Shaping a nanobody for a Kre9/Knh1-like domain

A surface that mixes acidic side chains, hydrophobic groups and exposed backbone poses a chemical problem: a binder must displace water while compensating the polar groups it buries. Here that surface spans strands and loops of a yeast cell wall synthesis Kre9/Knh1-like N-terminal domain-containing protein from Omphalotaceae. All structures and binding effects described here are computed, with none measured.

The target sequence, possibly one domain of the protein: MYLPSILATLALGASLVASLTLDTPAGNLVAGGSFDIDWQSRANDPTAFTLFLLDANNLPFGLEADFGEVQTSSGSVTVTLPDDLQTKSYVLRAVNSSNVDFVYASSAAFTITAA

The starting nanobody: EVQLVESGGGVVQPGGSLRLSCAASGFTFSDSSIYWYRQAAGIERELIASINYNGKTYYVDSVKGRFTISRDNSENTMYLQMNSLRAEDTGLYYCAAAPKRGTYYRIAYWGQGTLVTVSS

The predicted pose of the binder on its target:
């Protein structure tokens, strides 16, 4: 039996051993614009995950965009925001691509301004 | 003209089963992610299940293990098999389609909804 990274909260790569973090986007994000999503990862994080954009006031159901699966090792992806987003608060989530209930990381809330 | 037409809703006792269908036309079904939402009276629609273009499925915890989403691209139809129904499953069930837009999928089309009532 090894490693406290596998404790009661510790499924391999989940809870406490899942250290994936999503950076909260900064600056003036505008619908239809292209922006980088950045994350920080560690060796035991999942090798891939799916990125969602959600309405911050309708979690977890307010899916605004599905950016698809990314490779964790990339550390960043450039996305285009939907051009019809309304001015409001959003969050990013990194989820298991086969079970999207399994949230690896969530950003803080941030604003996207309508085009 | 794009259409999404739900069918299969009805009244069922708790513990019962229903199978919903969503027939699609007017867009590329096989290149779309497809979603089921439900709306109980007085609240916003909630996402409950999805199946993407490559067949991967997603469920929220409240339906996982009871509901199964599937798609038949040759018939342009998506299905939701609902087993072990509970009173809290009562609501209007909508299918929604998200055709690929460049690097993302975003819901563009909604059906009219089919009513599911679970009551004793």
């Amino acid at each position: 039996m090894y490693l406290p990274s596998i404790l009661a909260t510790l499924a391999l790569g989940a809870s406490l051993v899942a250290s994936l973090t999503l950076d909260t986007p900064a600056g003036n994000l505008v619908a239809g614009g292209s922006f980088d999503i950045d994350w920080q990862s560690r060796a035991n994080d999942p090798t891939a995950f799916t990125l969602f954009l959600l309405d911050a006031n309708n979690l977890p159901f307010g899916l605004e965009a599905d950016f698809g699966e990314v490779q964790t090792s990339s550390g960043s992806v450039t996305v285009t925001l939907p051009d019809d987003l309304q001015t409001k608060s959003y969050v990013l989530r990194a989820v298991n691509s086969s079970n999207v209930d399994f949230v690896y990381a969530s950003s803080a809330a941030f604003t996207i301004t309508a085009a | 003209e794009v259409q999404l037409v739900e069918s299969g809703g009805g009244v069922v006792q708790p513990g019962g089963s229903l199978r919903l269908s969503c027939a699609a036309s007017g867009f590329t079904f096989s290149d779309s992610s497809i979603y089921w939402y439900r709306q109980a009276a007085g609240i916003e629609r909630e996402l409950i299940a999805s199946i993407n273009y490559n067949g991967k499925t997603y469920y929220v915890d409240s339906v996982k293990g009871r509901f199964t989403i599937s798609r038949d691209n040759s018939e342009n139809t998506m299905y939701l098999q609902m087993n072990s129904l509970r009173a809290e499953d009562t609501g209007l069930y909508y299918c929604a389609a998200a055709p690929k837009r460049g690097t993302y999928y975003r819901i563009a089309y909604w059906g009219q909804g089919t009513l599911v009532t679970v009551s004793s």

Numbering runs sequentially along each chain, without an antibody numbering scheme. Each design makes one swap in the binder and is compared with the current lead, initially the starting nanobody.

Swapping Tyr104 to Trp in CDR3 makes the modelled interaction weaker. The tyrosine lies against target Phe67, Thr80, Leu81 and Pro82, whereas the tryptophan design cannot be placed reliably. The larger ring may fit this patch poorly.

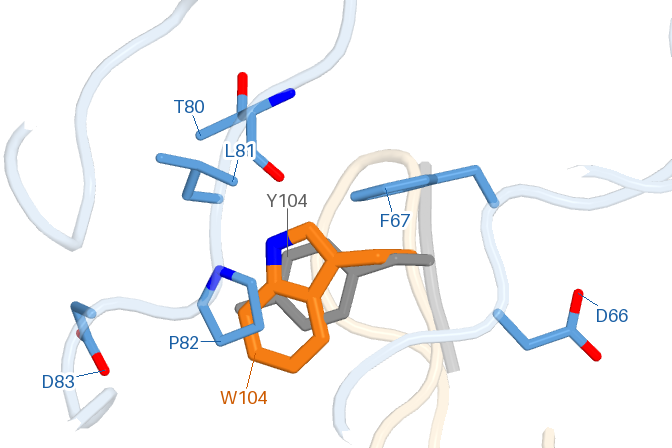
Tyr104 to Trp, with the old side chain gray, the new one orange and target residues blue, including Phe67, Thr80 and Pro82. In every panel, a dashed line is a polar contact in that particular model; the discussion ignores those that don't recur across predictions.

With Arg106 to Trp, also in CDR3, predicted affinity falls. Arginine forms salt bridges with target Glu64 and Asp84, hydrogen bonds to the Glu64 backbone and rests on Pro82. Tryptophan leaves the binding geometry uncertain, plausibly because a neutral ring cannot replace that polar network.

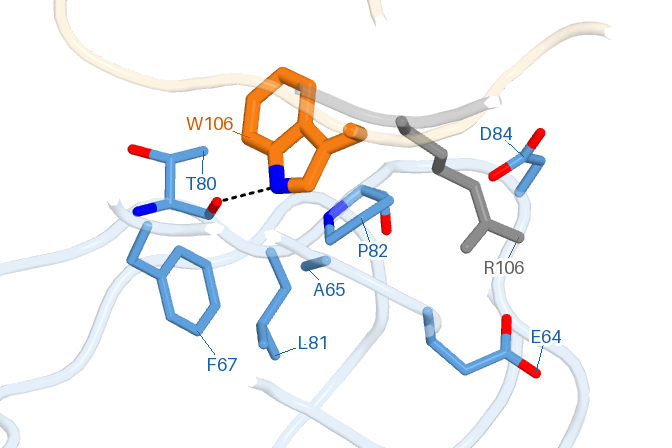
Arg106 to Trp, beside target Glu64, Pro82 and Asp84.

Changing CDR3's Arg101 to Ala gives a design predicted to bind worse. This arginine has no lasting contact with the target, yet without it the complex is poorly defined. The contacts do not explain the result.

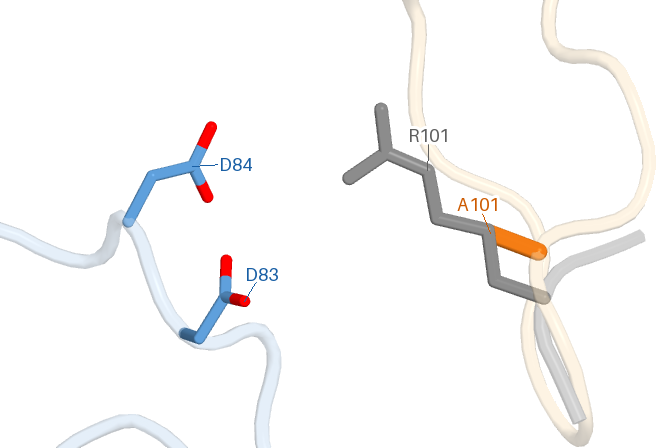
Arg101 to Ala, with target Asp83 and Asp84.

On swapping Arg106 to His, the modelled interface deteriorates, and no dependable arrangement emerges. Histidine is shorter and mostly uncharged at neutral pH, so it probably cannot bridge target Glu64 and Asp84.

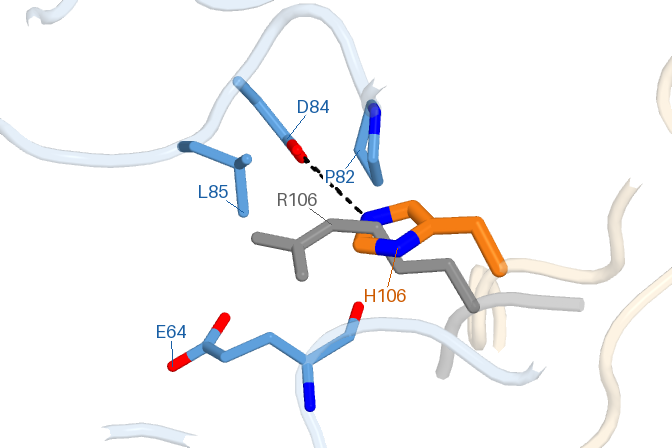
Arg106 to His, near target Glu64, Pro82 and Asp84.

Arg106 to Lys lowers predicted affinity. The positive charge remains, but the nanobody's placement becomes doubtful. This suggests that target Glu64 and Asp84 need arginine's flat guanidinium group, which reaches farther and spreads its hydrogen bond donors more widely than lysine's amine.

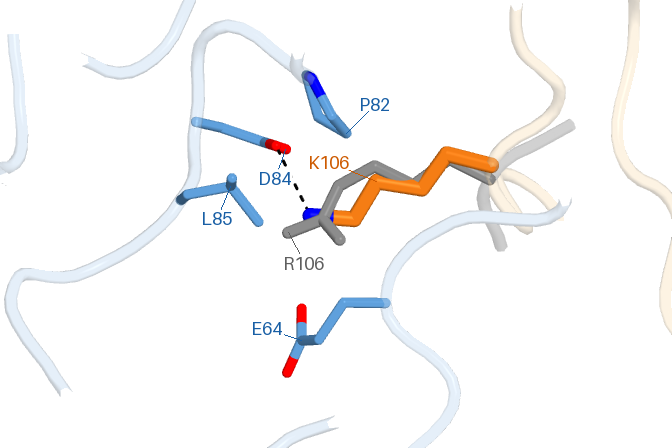
Arg106 to Lys, with target Glu64, Pro82 and Asp84.

The design with Arg106 to Leu is predicted to bind worse and has no clear binding mode. Leucine could in principle cover target Pro82, but offers nothing to the acids that arginine engages.

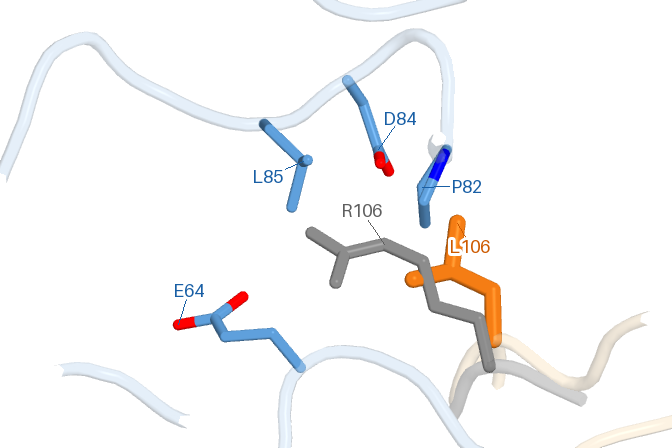
Arg106 to Leu, overlaid on the current lead's pose, with target Glu64, Pro82 and Asp84.

With Lys56 to Asn in CDR2, the modelled interaction gets stronger. A salt bridge to target Glu69 gives way to a hydrogen bond with the backbone of target Ser97, and the nanobody shifts. Binder Tyr35 and Glu46 leave target Leu63 and Phe61, respectively, and binder Asp61 loses its backbone hydrogen bond to target Asp101. The short amide may allow a better overall seating despite these losses. This design becomes the current lead.

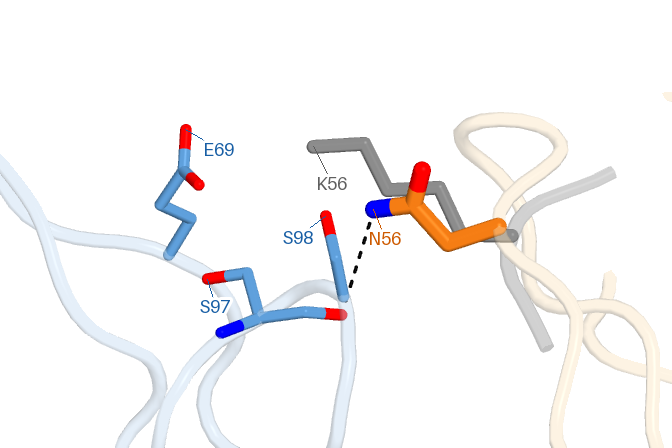
Lys56 to Asn, among target Glu69, Ser97 and Ser98.

After swapping Tyr53 to Lys in CDR2, predicted affinity falls steeply. Tyrosine hydrogen bonds to the backbone of target Glu69, while the lysine design has no trustworthy orientation. A flexible cation seems a poor substitute for the rigid phenol, even near acidic residues.

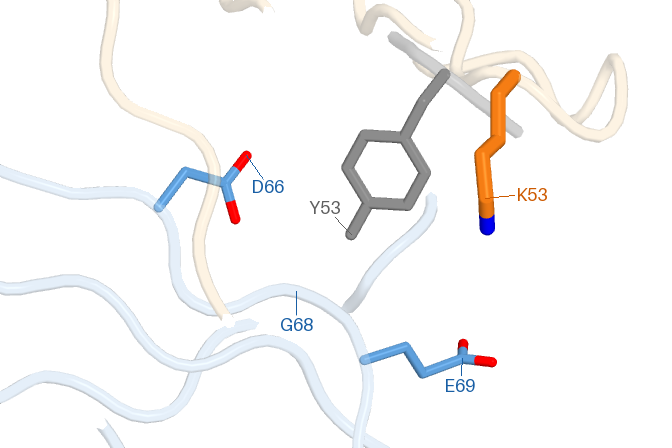
Tyr53 to Lys, alongside target Asp66, Gly68 and Glu69.

Tyr104 to Arg makes the modelled interaction much weaker. Tyrosine's packing around target Phe67 and Pro82 gives way to an unresolved fit. Taken with the tryptophan result, this suggests a patch suited to a neutral ring of moderate size.

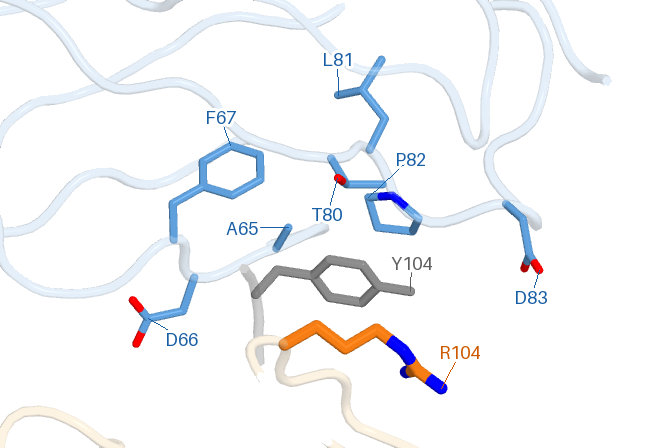
Tyr104 to Arg, superimposed on the current lead's pose, with target Phe67, Thr80 and Pro82.

Swap Tyr58 to Lys in CDR2, and the modelled interface deteriorates sharply. Tyrosine lies against target Val100 and Asp101 and hydrogen bonds to the latter. Lysine keeps only the Val100 contact, and the nanobody moves. The ring's broad surface apparently serves this loop better than a complementary charge.

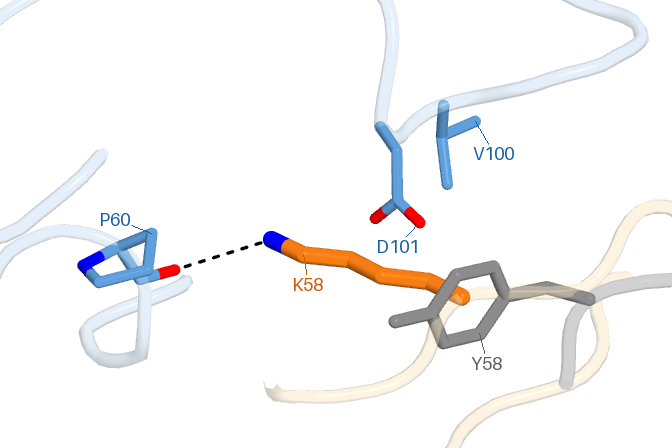
Tyr58 to Lys, near target Pro60, Val100 and Asp101.

With Tyr105 to Trp in CDR3, predicted affinity rises greatly. The main chain keeps its hydrogen bond to the backbone of target Asp66, and the indole adds packing against Asp66 and Gly68. Glycine has no side chain, which probably lets a broad ring settle close to the strand. Trp105 joins Asn56 in the current lead.

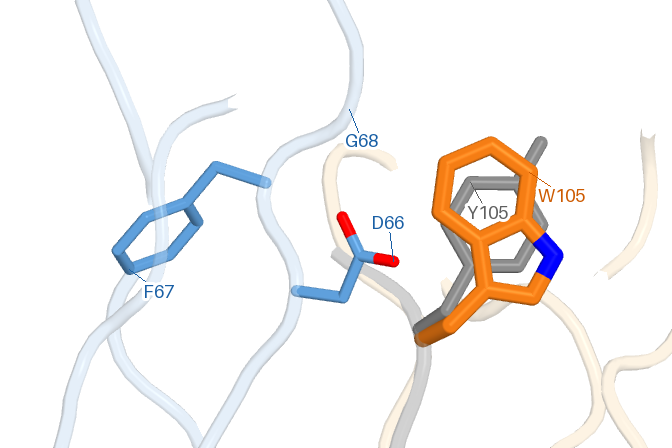
Tyr105 to Trp, beside target Asp66, Phe67 and Gly68.

Changing Asn52 to Phe in CDR2 improves the modelled interface. Asparagine has no persistent partner, whereas phenylalanine meets the target's own Phe52 and Val100, probably burying hydrophobic surface. Binder Tyr53 trades packing on target Asp66 for Gly68 and picks up its hydrogen bond to the Glu69 backbone, while binder Trp105 loses touch with Gly68. The swap is carried forward.

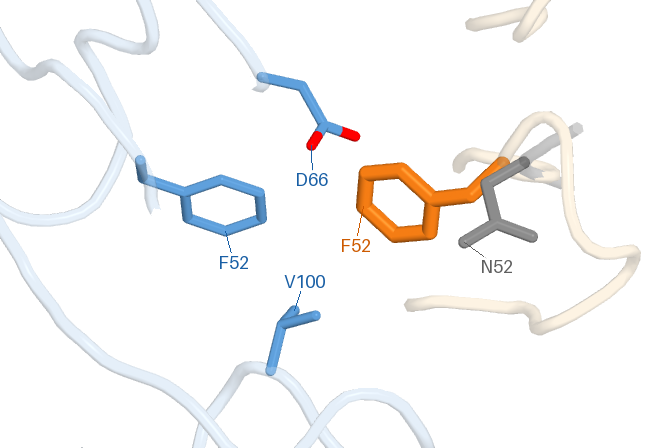
Asn52 to Phe, with target Phe52, Asp66 and Val100.

A design carrying Tyr53 to Leu is predicted to bind far worse. Both the packing on target Gly68 and the bond to the Glu69 backbone disappear, with nothing stable in their place. Leucine lacks the flat face and hydroxyl that likely suit this strand.

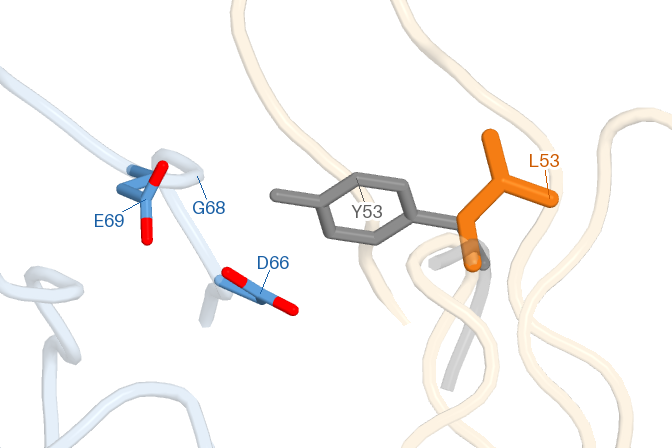
Tyr53 to Leu, near target Asp66, Gly68 and Glu69.

Trp105 to Phe greatly weakens the modelled interaction. The backbone hydrogen bond to target Asp66 survives, but the packing against that residue goes. Tyrosine also lacks this packing, so the indole's extra area appears to matter.

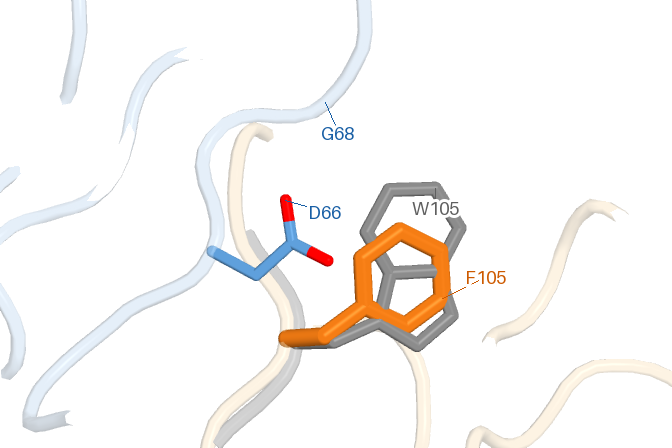
Trp105 to Phe, alongside target Asp66 and Gly68.

Thr103 to Ser in CDR3 leaves predicted affinity about the same. Threonine hydrogen bonds to the backbone of target Thr80, while serine only grazes Asp66, Phe67, Val79 and Thr80. Binder Asp61 also no longer sits close to the like-charged target Asp101, which may offset the lost bond. The current lead keeps threonine.

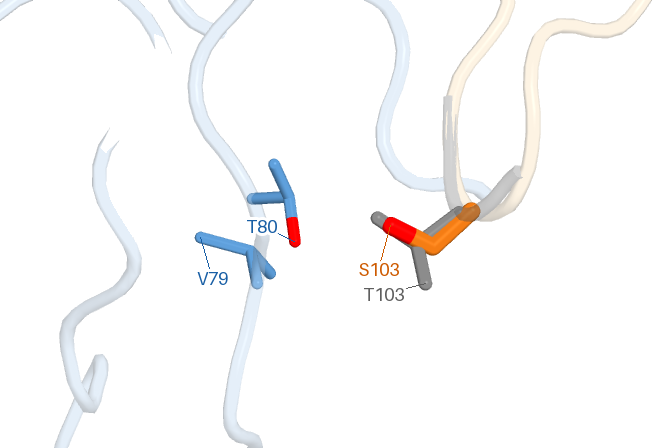
Thr103 to Ser, with target Val79 and Thr80.

With Arg106 to Phe, predicted affinity falls a long way. The links to target Glu64 and Asp84 give way to an ill-defined complex, presumably because a hydrocarbon ring supplies neither charge nor hydrogen bond donors.

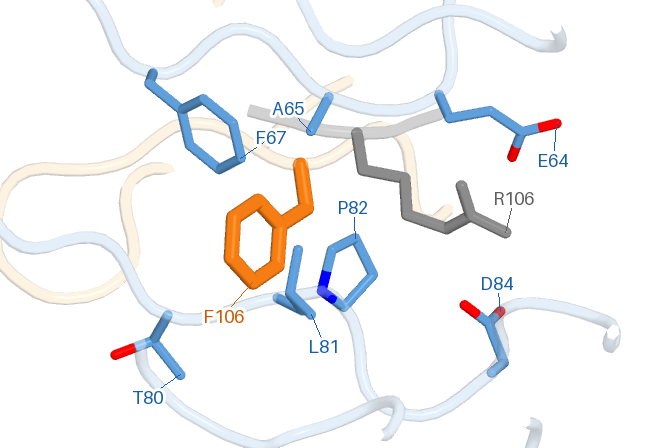
Arg106 to Phe, beside target Glu64, Pro82 and Asp84.

After Tyr58 to Phe, the modelled interaction is essentially unchanged. Either ring covers target Phe61, Val100 and Asp101, so the hydroxyl seems dispensable in this setting. The close approach of binder Asp61 to target Asp101 disappears without evident benefit, and tyrosine stays.

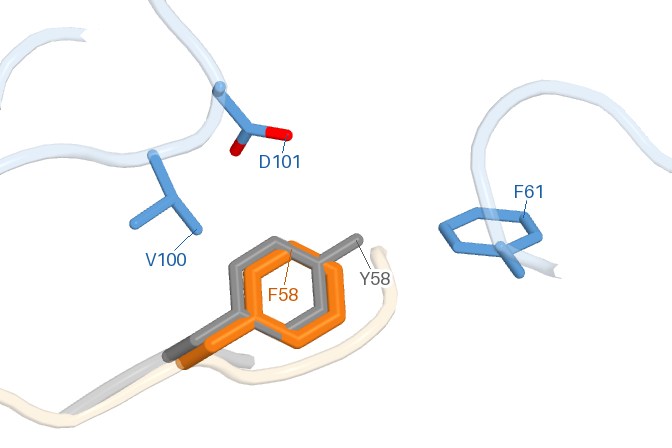
Tyr58 to Phe, among target Phe61, Val100 and Asp101.

The best design overall combines Lys56 to Asn, Tyr105 to Trp and Asn52 to Phe. It is predicted to bind far better than the start, with a confidently modelled interface.

Its sequence: EVQLVESGGGVVQPGGSLRLSCAASGFTFSDSSIYWYRQAAGIERELIASIFYNGNTYYVDSVKGRFTISRDNSENTMYLQMNSLRAEDTGLYYCAAAPKRGTYWRIAYWGQGTLVTVSS

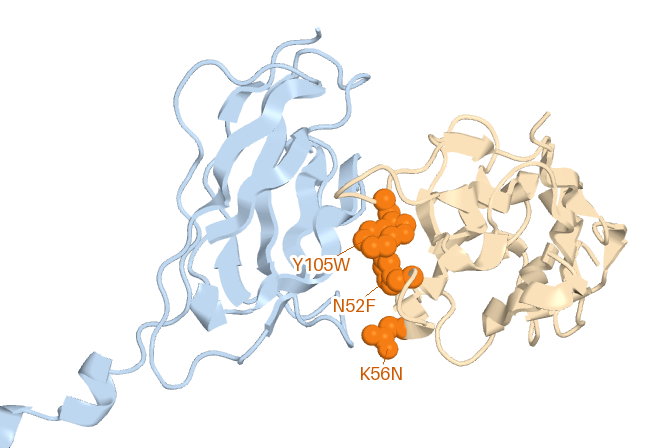
The whole final complex, with the target pale blue, the binder pale orange and the side chains that differ from the start as orange spheres.

The predictions favor an interface carried by CDR2 and CDR3. In CDR3, that means arginine at 106 for target Glu64 and Asp84, tryptophan at 105 against target Asp66, and tyrosine at 104 over target Phe67, Thr80 and Pro82. In CDR2, it means phenylalanine at 52 for target Phe52 and Val100, tyrosine at 53 along target Gly68 and Glu69, asparagine at 56 for the backbone of target Ser97, and tyrosine or phenylalanine at 58 against target Phe61, Val100 and Asp101. Binder position 103 accepts threonine or serine.

On the binder, the predictions argue against replacing Arg106, even with lysine, enlarging the ring at 104, shrinking the ring at 105, putting leucine at 53, or trimming Arg101 merely because it looks idle. They also disfavor trading the rings at 53, 58 and 104 for positive charges: acidic as this site is, much of it appears to prefer a well-fitted aromatic surface.